Reshaping a nanobody against a Pyrobaculum DUF2203 protein

The starting design is a 118-residue nanobody, modelled with all three binding loops against a DUF2203 domain-containing protein from Pyrobaculum.

Target sequence: MRLFTLKEANEIIKELRPLLLPVVQTARRWDSLTPQEMEEMERQAEWLLKAAAEMGFIIRDFVNGIVDFPAVTKNGEFVYLCWKVDEPEVMFYHGPEGFRGRRRINPELFQ

Starting binder: QVQLVESGGGLVRPGGSLRLSCAASGSISRINNAGWYRQAPGKQRELVARILSIGMKLYADSVKGRFTISRDNAKNAVYLQMNSLKPEDTAVYYCNASFPDNPSVEYWGQGTQVTVSS

Folding the sequences together gives this model.
């Protein structure tokens, strides 16, 4: 499993946001999509899932645009750097408690 | 406490069909994303099918056209219809799901054995 630094995660989201945000916006109106719109959104989402798998990060939820990057703290604790697509940068992380329990990044824990 | 319980596995001849079921209990919310994974002896666990909260369905290339994933929101359950079964489909099948309020937390079922043999 690839581990990401905070710098790497923030570099990736610069490229990821313009690709992910349109999918999230479309997904939020899922019930009103034409068949053609649905097919295009599914194609974009599939491409993003494949790209994420190849790069080693995880798109958790297309409706809310939640993305997790495997990481390790300076203390050796395995965590996820966590980004929601409407956030300007990667500002949070969580452990097994997940997105609901995510905490603000502490500079002392990450490079 | 959320628990996922699989059922519907068994022994079937090549070309036969099985329907796997996965029911979620202990949660007040409906399943967000869900999927089926399988693990054959000596192999890594692999994705078979997923159904996303947006309704999008994804399949491994090896099962496309033969397997269909679906959900029943009223029963909070996910299904895998497996048709045209082959000996290489023999594996333990695991249900996996997440829930909307905490989508980074994934739950796993105990697994159900599927054996395809003459």
């Amino acid at each position: 499993m690839r581990l990401f630094t905070l710098k790497e995660a923030n570099e990736i989201i610069k490229e990821l946001r313009p690709l992910l945000l349109p999918v999230v916006q479309t997904a939020r109106r899922w019930d009103s999509l034409t068949p053609q719109e649905m097919e295009e959104m599914e194609r974009q989402a599939e491409w993003l899932l494949k790209a994420a798998a190849e790069m080693g990060f995880i798109i958790r939820d297309f409706v809310n645009g939640i993305v997790d990057f495997p990481a390790v703290t300076k203390n050796g604790e395995f965590v996820y750097l966590c980004w929601k697509v409407d956030e300007p940068e990667v500002m949070f992380y969580h452990g097994p408690e997940g997105f609901r329990g995510r905490r603000r990044i502490n500079p002392e824990l990450f490079q | 406490q959320v628990q996922l319980v699989e059922s519907g596995g068994g022994l079937v001849r090549p070309g036969g069909s099985l329907r796997l079921s996965c029911a979620a209990s202990g949660s007040i919310s409906r399943i967000n994303n869900a999927g089926w994974y399988r693990q054959a002896p000596g192999k890594q666990r692999e994705l078979v099918a997923r159904i996303l909260s947006i309704g999008m369905k994804l399949y491994a290339d090896s099962v496309k056209g033969r397997f269909t994933i679906s959900r029943d929101n009223a029963k909070n359950a996910v299904y895998l219809q497996m048709n045209s079964l082959k000996p290489e489909d023999t594996a333990v099948y695991y249900c996996n799901a997440s829930f909307p309020d905490n989508p980074s937390v994934e739950y796993w079922g105990q697994g159900t054995q599927v054996t395809v043999s003459s």

Numbering runs sequentially along each chain, without an antibody scheme. In the binder's CDR1, N33 hydrogen-bonds to the backbone of target R60. In CDR2, L52, I54 and M56 rest against a target surface that includes A27, A45 and F62. In CDR3, N102 bonds to a target loop, P103 lies against target I66, and S104 bonds to target D68 and H94. Flanking them, D101 and E106 form salt bridges with target R100 and R60, respectively.

All structures and binding effects here are computed, and would need experiments to confirm them. Each mutant changes the binder and is compared with its parent, the best design so far.

1. Does P103L/V105I bind more poorly than the parent? Result: yes, predicted binding is weaker. L103 keeps proline's contacts with target D61 and I66 but loses F99, while position 105 only grazes the target either way. Binder D101 also loses its salt bridge, and new contacts elsewhere apparently fail to compensate.

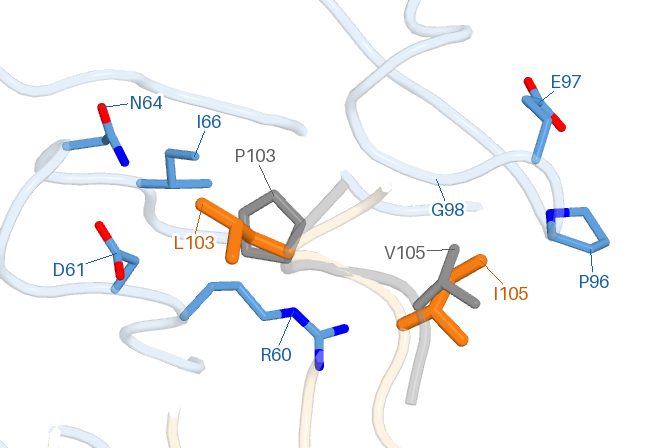
P103L/V105I, with old side chains in gray, new ones in orange, and target residues including D61, I66 and E97 in blue. Throughout, dashed lines are the polar contacts of just the one model drawn; the description keeps to bonds found in a majority of the models.

2. After S53E, does binding go down? Result: no, it is predicted to go up. Serine hardly reaches target D61 and V63, whereas glutamate packs against both and hydrogen-bonds to the backbone of F62 and V63. These gains seem to outweigh repulsion from D61's negative charge. This mutant becomes the parent.

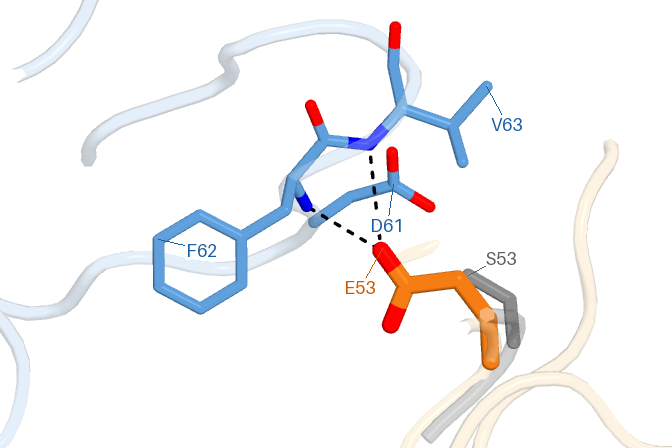
S53E beside target D61, F62 and V63.

3. Does D101Q/N102D make the binder stickier? Result: no, it is modelled as about equally sticky, so the parent stays. Q101 eases away from target R100. D102 loses asparagine's bond to the target backbone at E97 but keeps those at F99 and R100, which may suffice.

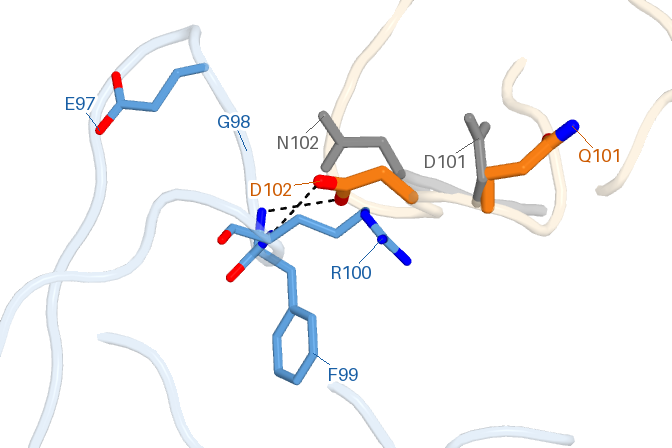
D101Q/N102D along target E97 through R100.

4. True or false: N33W/S104W strengthens binding? Result: false; predicted binding is far weaker. In the parent, N33 bonds to target R60's backbone and S104 to target D68. The mutant cannot be placed reliably, perhaps because bulky rings do not fit where small polar groups sit.

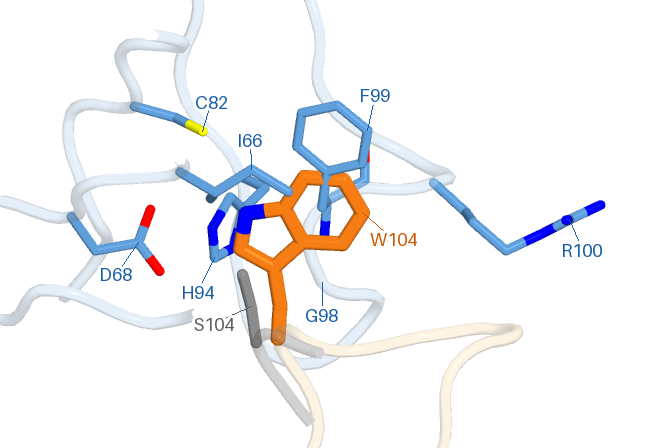
S104W laid onto the parent's pose, near target I66, D68 and H94.

5. Does N102T/E106T help or hurt? Result: it hurts predicted binding badly, leaving no dependable pose. Threonine cannot reproduce E106's salt bridge to target R60, and may be too short for N102's bonds to the target loop. Either loss could be responsible.

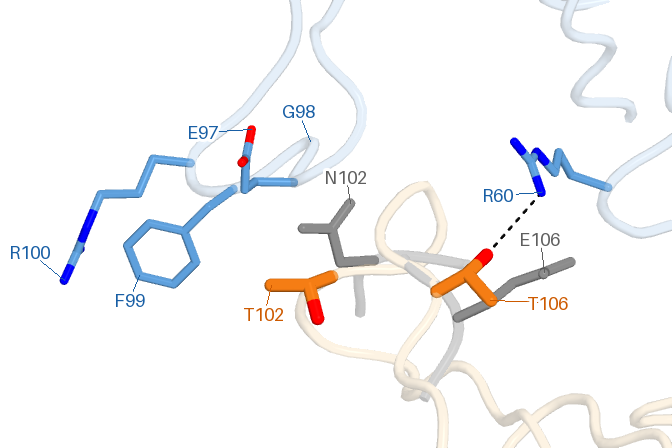
N102T/E106T with target R60, F99 and R100.

6. Can D101R/S104H be regarded as beneficial? Result: no, it is predicted to be highly detrimental. The pose is uncertain, but arginine would bring positive charge toward target R100, and histidine may crowd the spot where serine bonds to target D68.

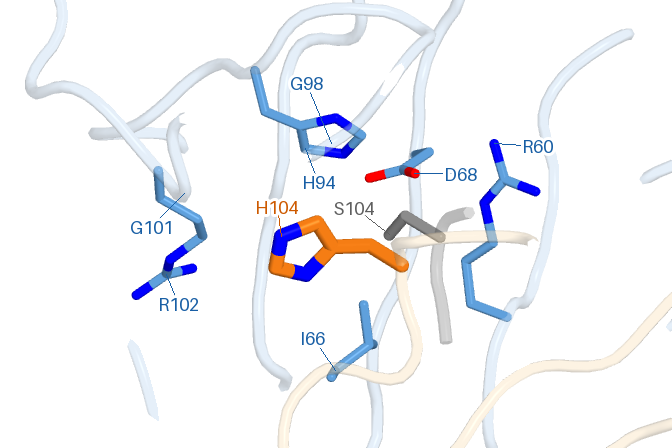
S104H near target R60, D68 and H94.

7. Is M56H/S104W a poorer binder than the parent? Result: yes, far poorer by prediction. It replaces both the methionine resting on target E42 and E46 and the serine bonded to target D68. No convincing pose emerges, as with the earlier S104W mutant, casting suspicion on the shared change.

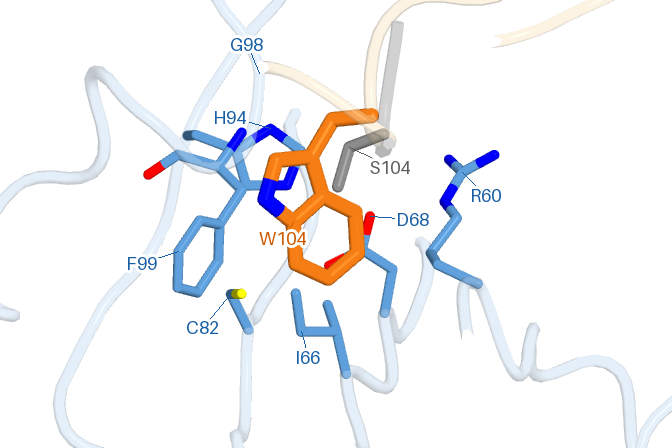
S104W overlaid on the parent's pose, among target D68, C82 and F99.

8. Does binding drop after N33S? Result: no, computed binding stays level, and the parent is kept. Serine loses the bond to target R60 and finds no steady replacement, while binder E53 loses its bond to target V63. Neither bond appears essential.

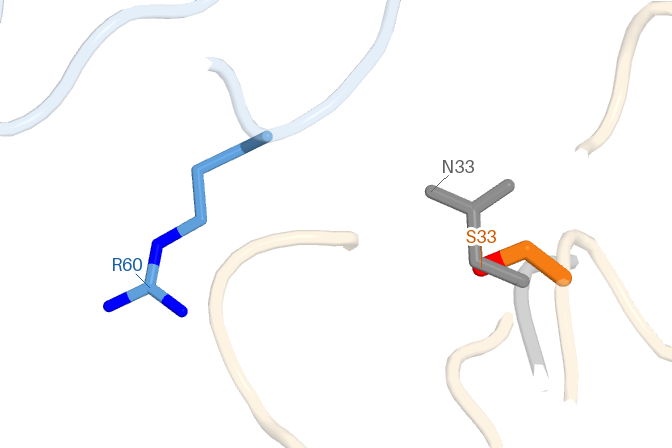
N33S beside target R60.

9. Is the binder stickier with P103G? Result: no, it is expected to be much less sticky. Proline packs against target D61 and I66 and restrains the backbone. Glycine offers neither packing nor stiffness, which may explain why the mutant has no well-defined placement.

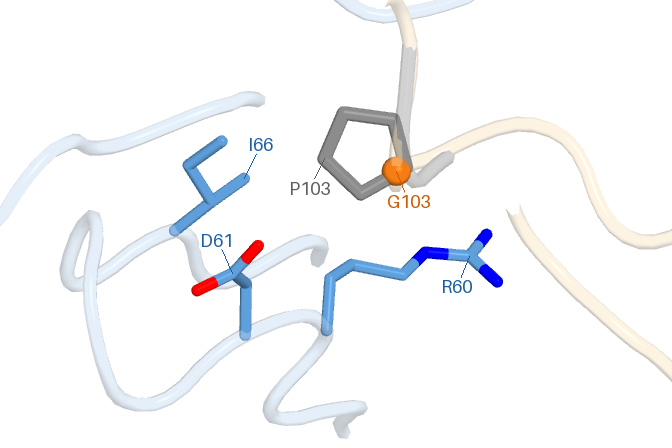
P103G with target R60, D61 and I66.

10. True or false: N102D/S104D improves binding? Result: false; modelled binding falls sharply. D102 still holds the backbone of target F99 and R100. D104 bonds to target H94, but trades serine's bond with target D68 for a close approach of negative charges. That repulsion is the likelier cause, since N102D is tolerated in mutant 3.

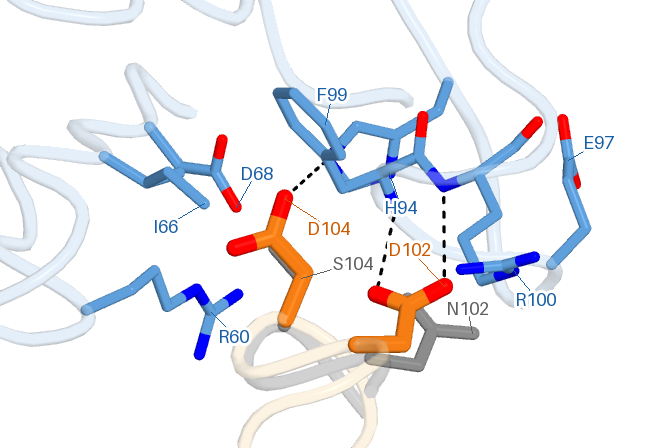
N102D/S104D among target D68, H94, F99 and R100.

11. Does E53R/N102D hurt or help? Result: it hurts predicted binding. D102 behaves as before, but R53 merely brushes target W30 and V63, giving up glutamate's packing and backbone bonds. A charge opposite to target D61 seems to be no substitute for fit.

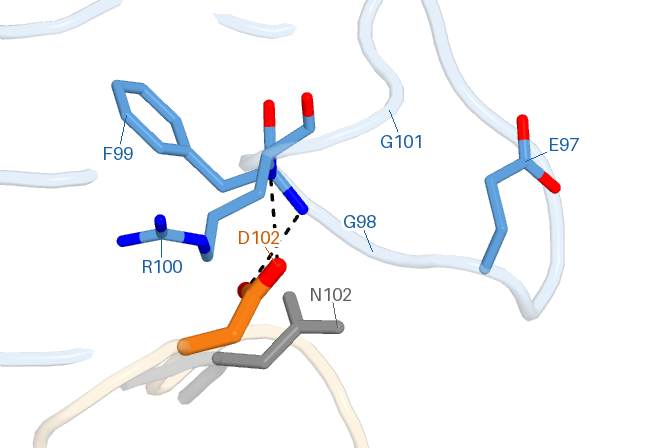
N102D beside target E97 through G101.

12. Is N33D/S104Q beneficial? Result: no, computed binding is much worse. The replaced residues bond to target R60 and D68, and the mutant's pose is too uncertain to show new contacts. Glutamine may be too long for serine's place, while D33 adds negative charge near target D61.

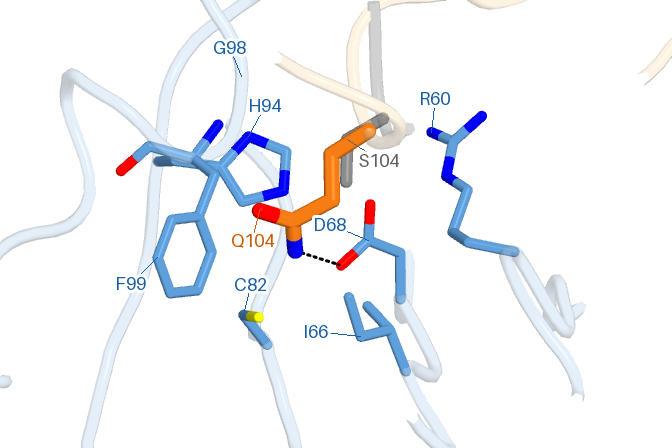
S104Q near target I66, D68 and H94.

13. Does N32K bind less well than the parent? Result: yes, it is predicted to bind far less well. Binder N32 hydrogen-bonds to target D61, so lysine might seem a natural partner, yet it yields no trustworthy pose. The contacts do not explain so large a drop.

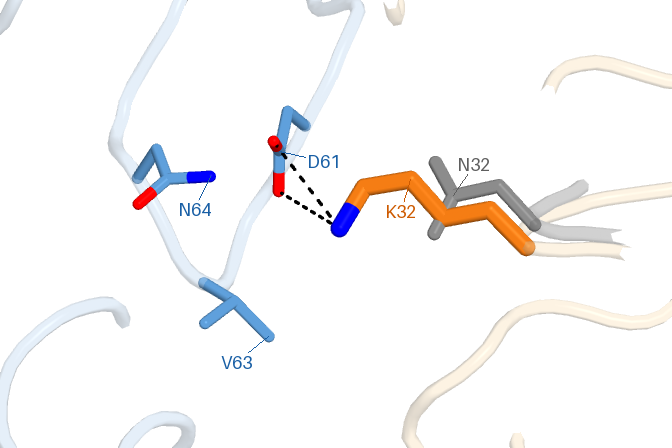
N32K with target D61, V63 and N64.

14. After E53Q/S104G, does binding fall? Result: yes, predicted binding falls steeply. Q53 lacks glutamate's bonds to target F62 and V63, and G104 has no hydroxyl for target D68. Both only skim the surface, suggesting that lost contacts, rather than crowding, do the damage.

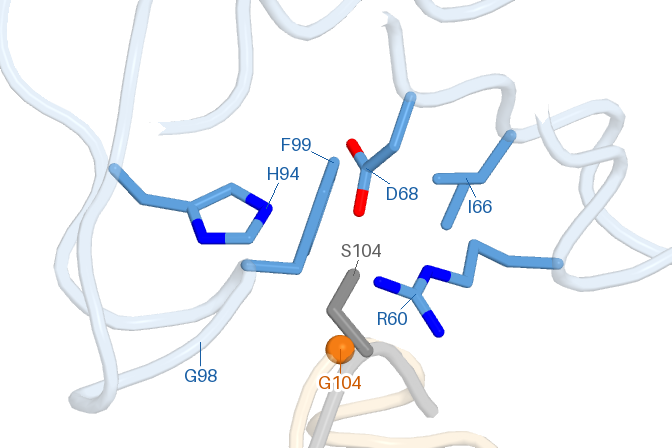
S104G near target R60, D68 and G98.

15. Does L52R/N102D make a stickier binder? Result: yes, it is modelled as stickier. R52 keeps leucine's contact with target F62, adds L49, and bonds to the backbone of I59 and R60. D102 holds its usual loop. Binder N32 and N33 lose their bonds, as does E53 with target V63, but arginine's reach plausibly compensates. Both changes carry forward.

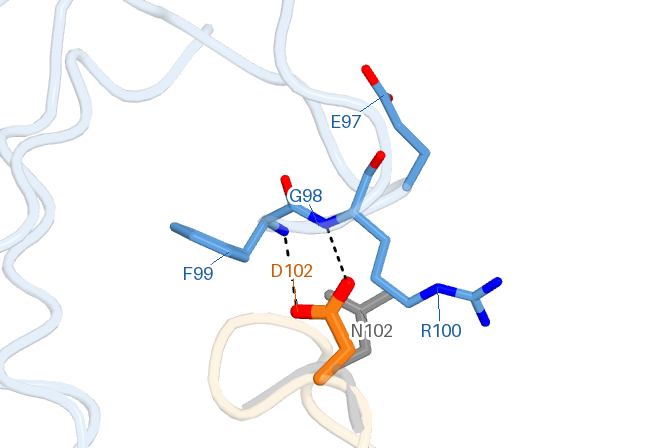
N102D against target G98, F99 and R100.

16. True or false: D101E strengthens binding? Result: false; predicted binding is essentially unchanged. Either acid makes only glancing contact with target R100 here, so extra length appears to add nothing. The parent keeps D101.

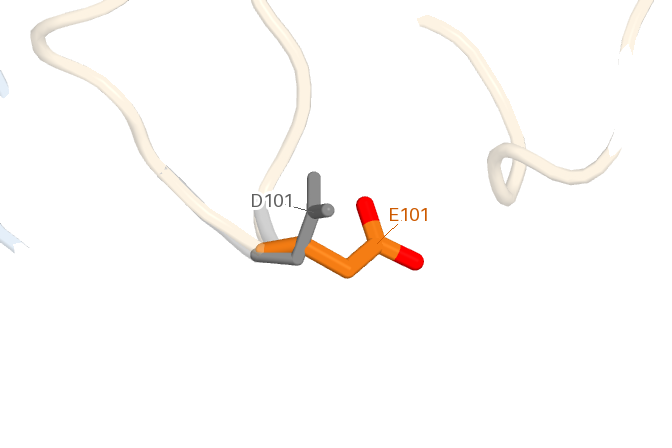
D101E, with no target residue close enough to draw.

17. Does D102M/S104N help or hurt? Result: it greatly hurts computed binding, and the pose becomes unreliable. Methionine lacks aspartate's polar grip on the backbone of target F99 and R100, and asparagine may fit poorly beside target D68. Their effects cannot be separated.

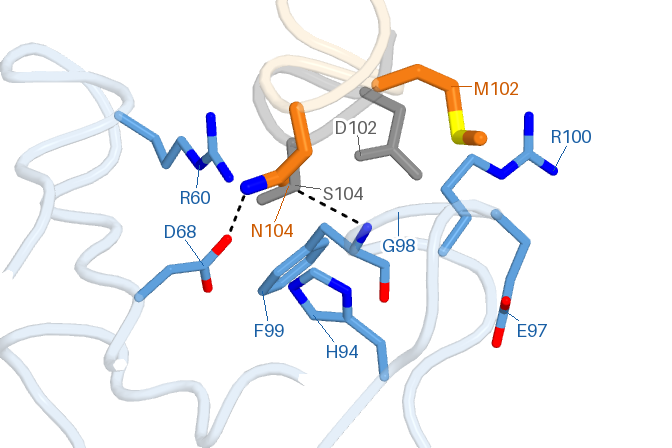
D102M/S104N with target D68, H94, F99 and R100.

18. Can R52F/E53R be counted as beneficial? Result: no, it is expected to be strongly detrimental. F52 still touches target L49 and F62 but loses arginine's backbone bonds, and R53 makes no lasting contact. Binder N33 regains its bond to target R60, apparently too little to offset these losses, while binder K64 nears the like-charged target K50.

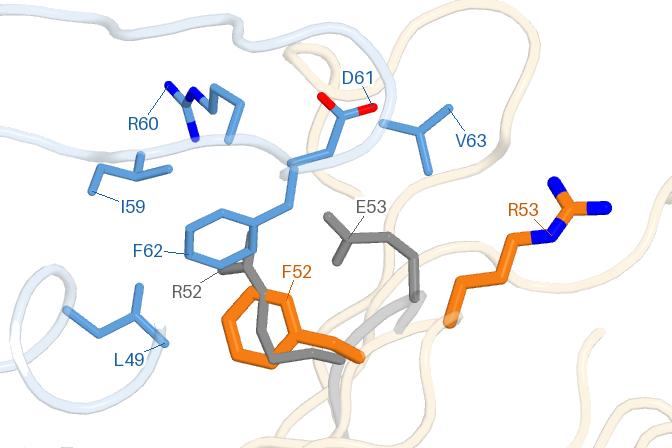
R52F/E53R near target L49, R60 and F62.

19. Does R52T/P103V bind more poorly than the parent? Result: no, it is predicted to bind more strongly. T52 keeps only the contact with target L49, but binder R50 takes over the backbone bonds to target I59 and R60, and binder N33 regains its own. The smaller threonine may make room for them. V103 preserves proline's packing on target R60, D61 and I66. Despite some packing lost elsewhere, both changes are kept, and neither can be credited alone.

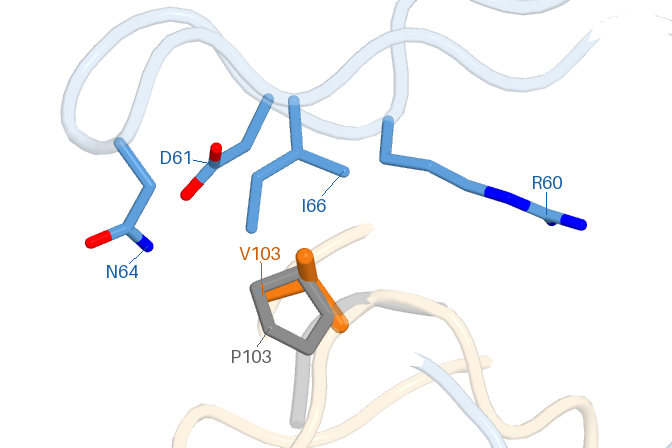
P103V against target R60, D61 and I66.

The best design overall is mutant 19, which carries L52T/S53E/N102D/P103V relative to the start. It is predicted to bind far better than the starting design, with a confidently modelled interface.

Final binder: QVQLVESGGGLVRPGGSLRLSCAASGSISRINNAGWYRQAPGKQRELVARITEIGMKLYADSVKGRFTISRDNAKNAVYLQMNSLKPEDTAVYYCNASFPDDVSVEYWGQGTQVTVSS

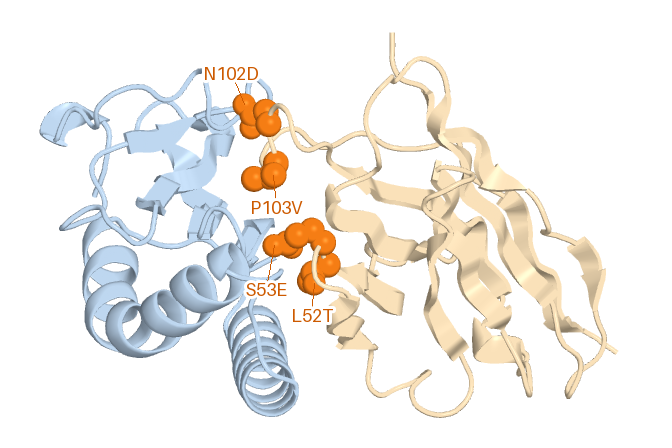
The final complex, with the target in pale blue, the binder in pale orange and side chains that differ from the start as orange spheres.

What does this target want? The predictions favor hydrogen bonds to its exposed backbone. Binder E53 reaches target F62 and V63, a binder arginine at 50 or 52 reaches target I59 and R60, and asparagine or aspartate at binder 102 holds target F99 and R100. Around these, the favored binders have proline or valine at 103 against target I66, serine at 104 bonded to target D68, and glutamate at 106 paired with target R60. Binder I54, M56 and L58 add packing, while modest changes at 33 and 101 appear tolerated.

On the binder, the predictions disfavor glycine at 103, lysine at 32 and, judging from paired changes, arginine or glutamine at 53. Every mutant replacing S104 also fares far worse, although each carries a second change, so that small hydroxyl looks worth keeping.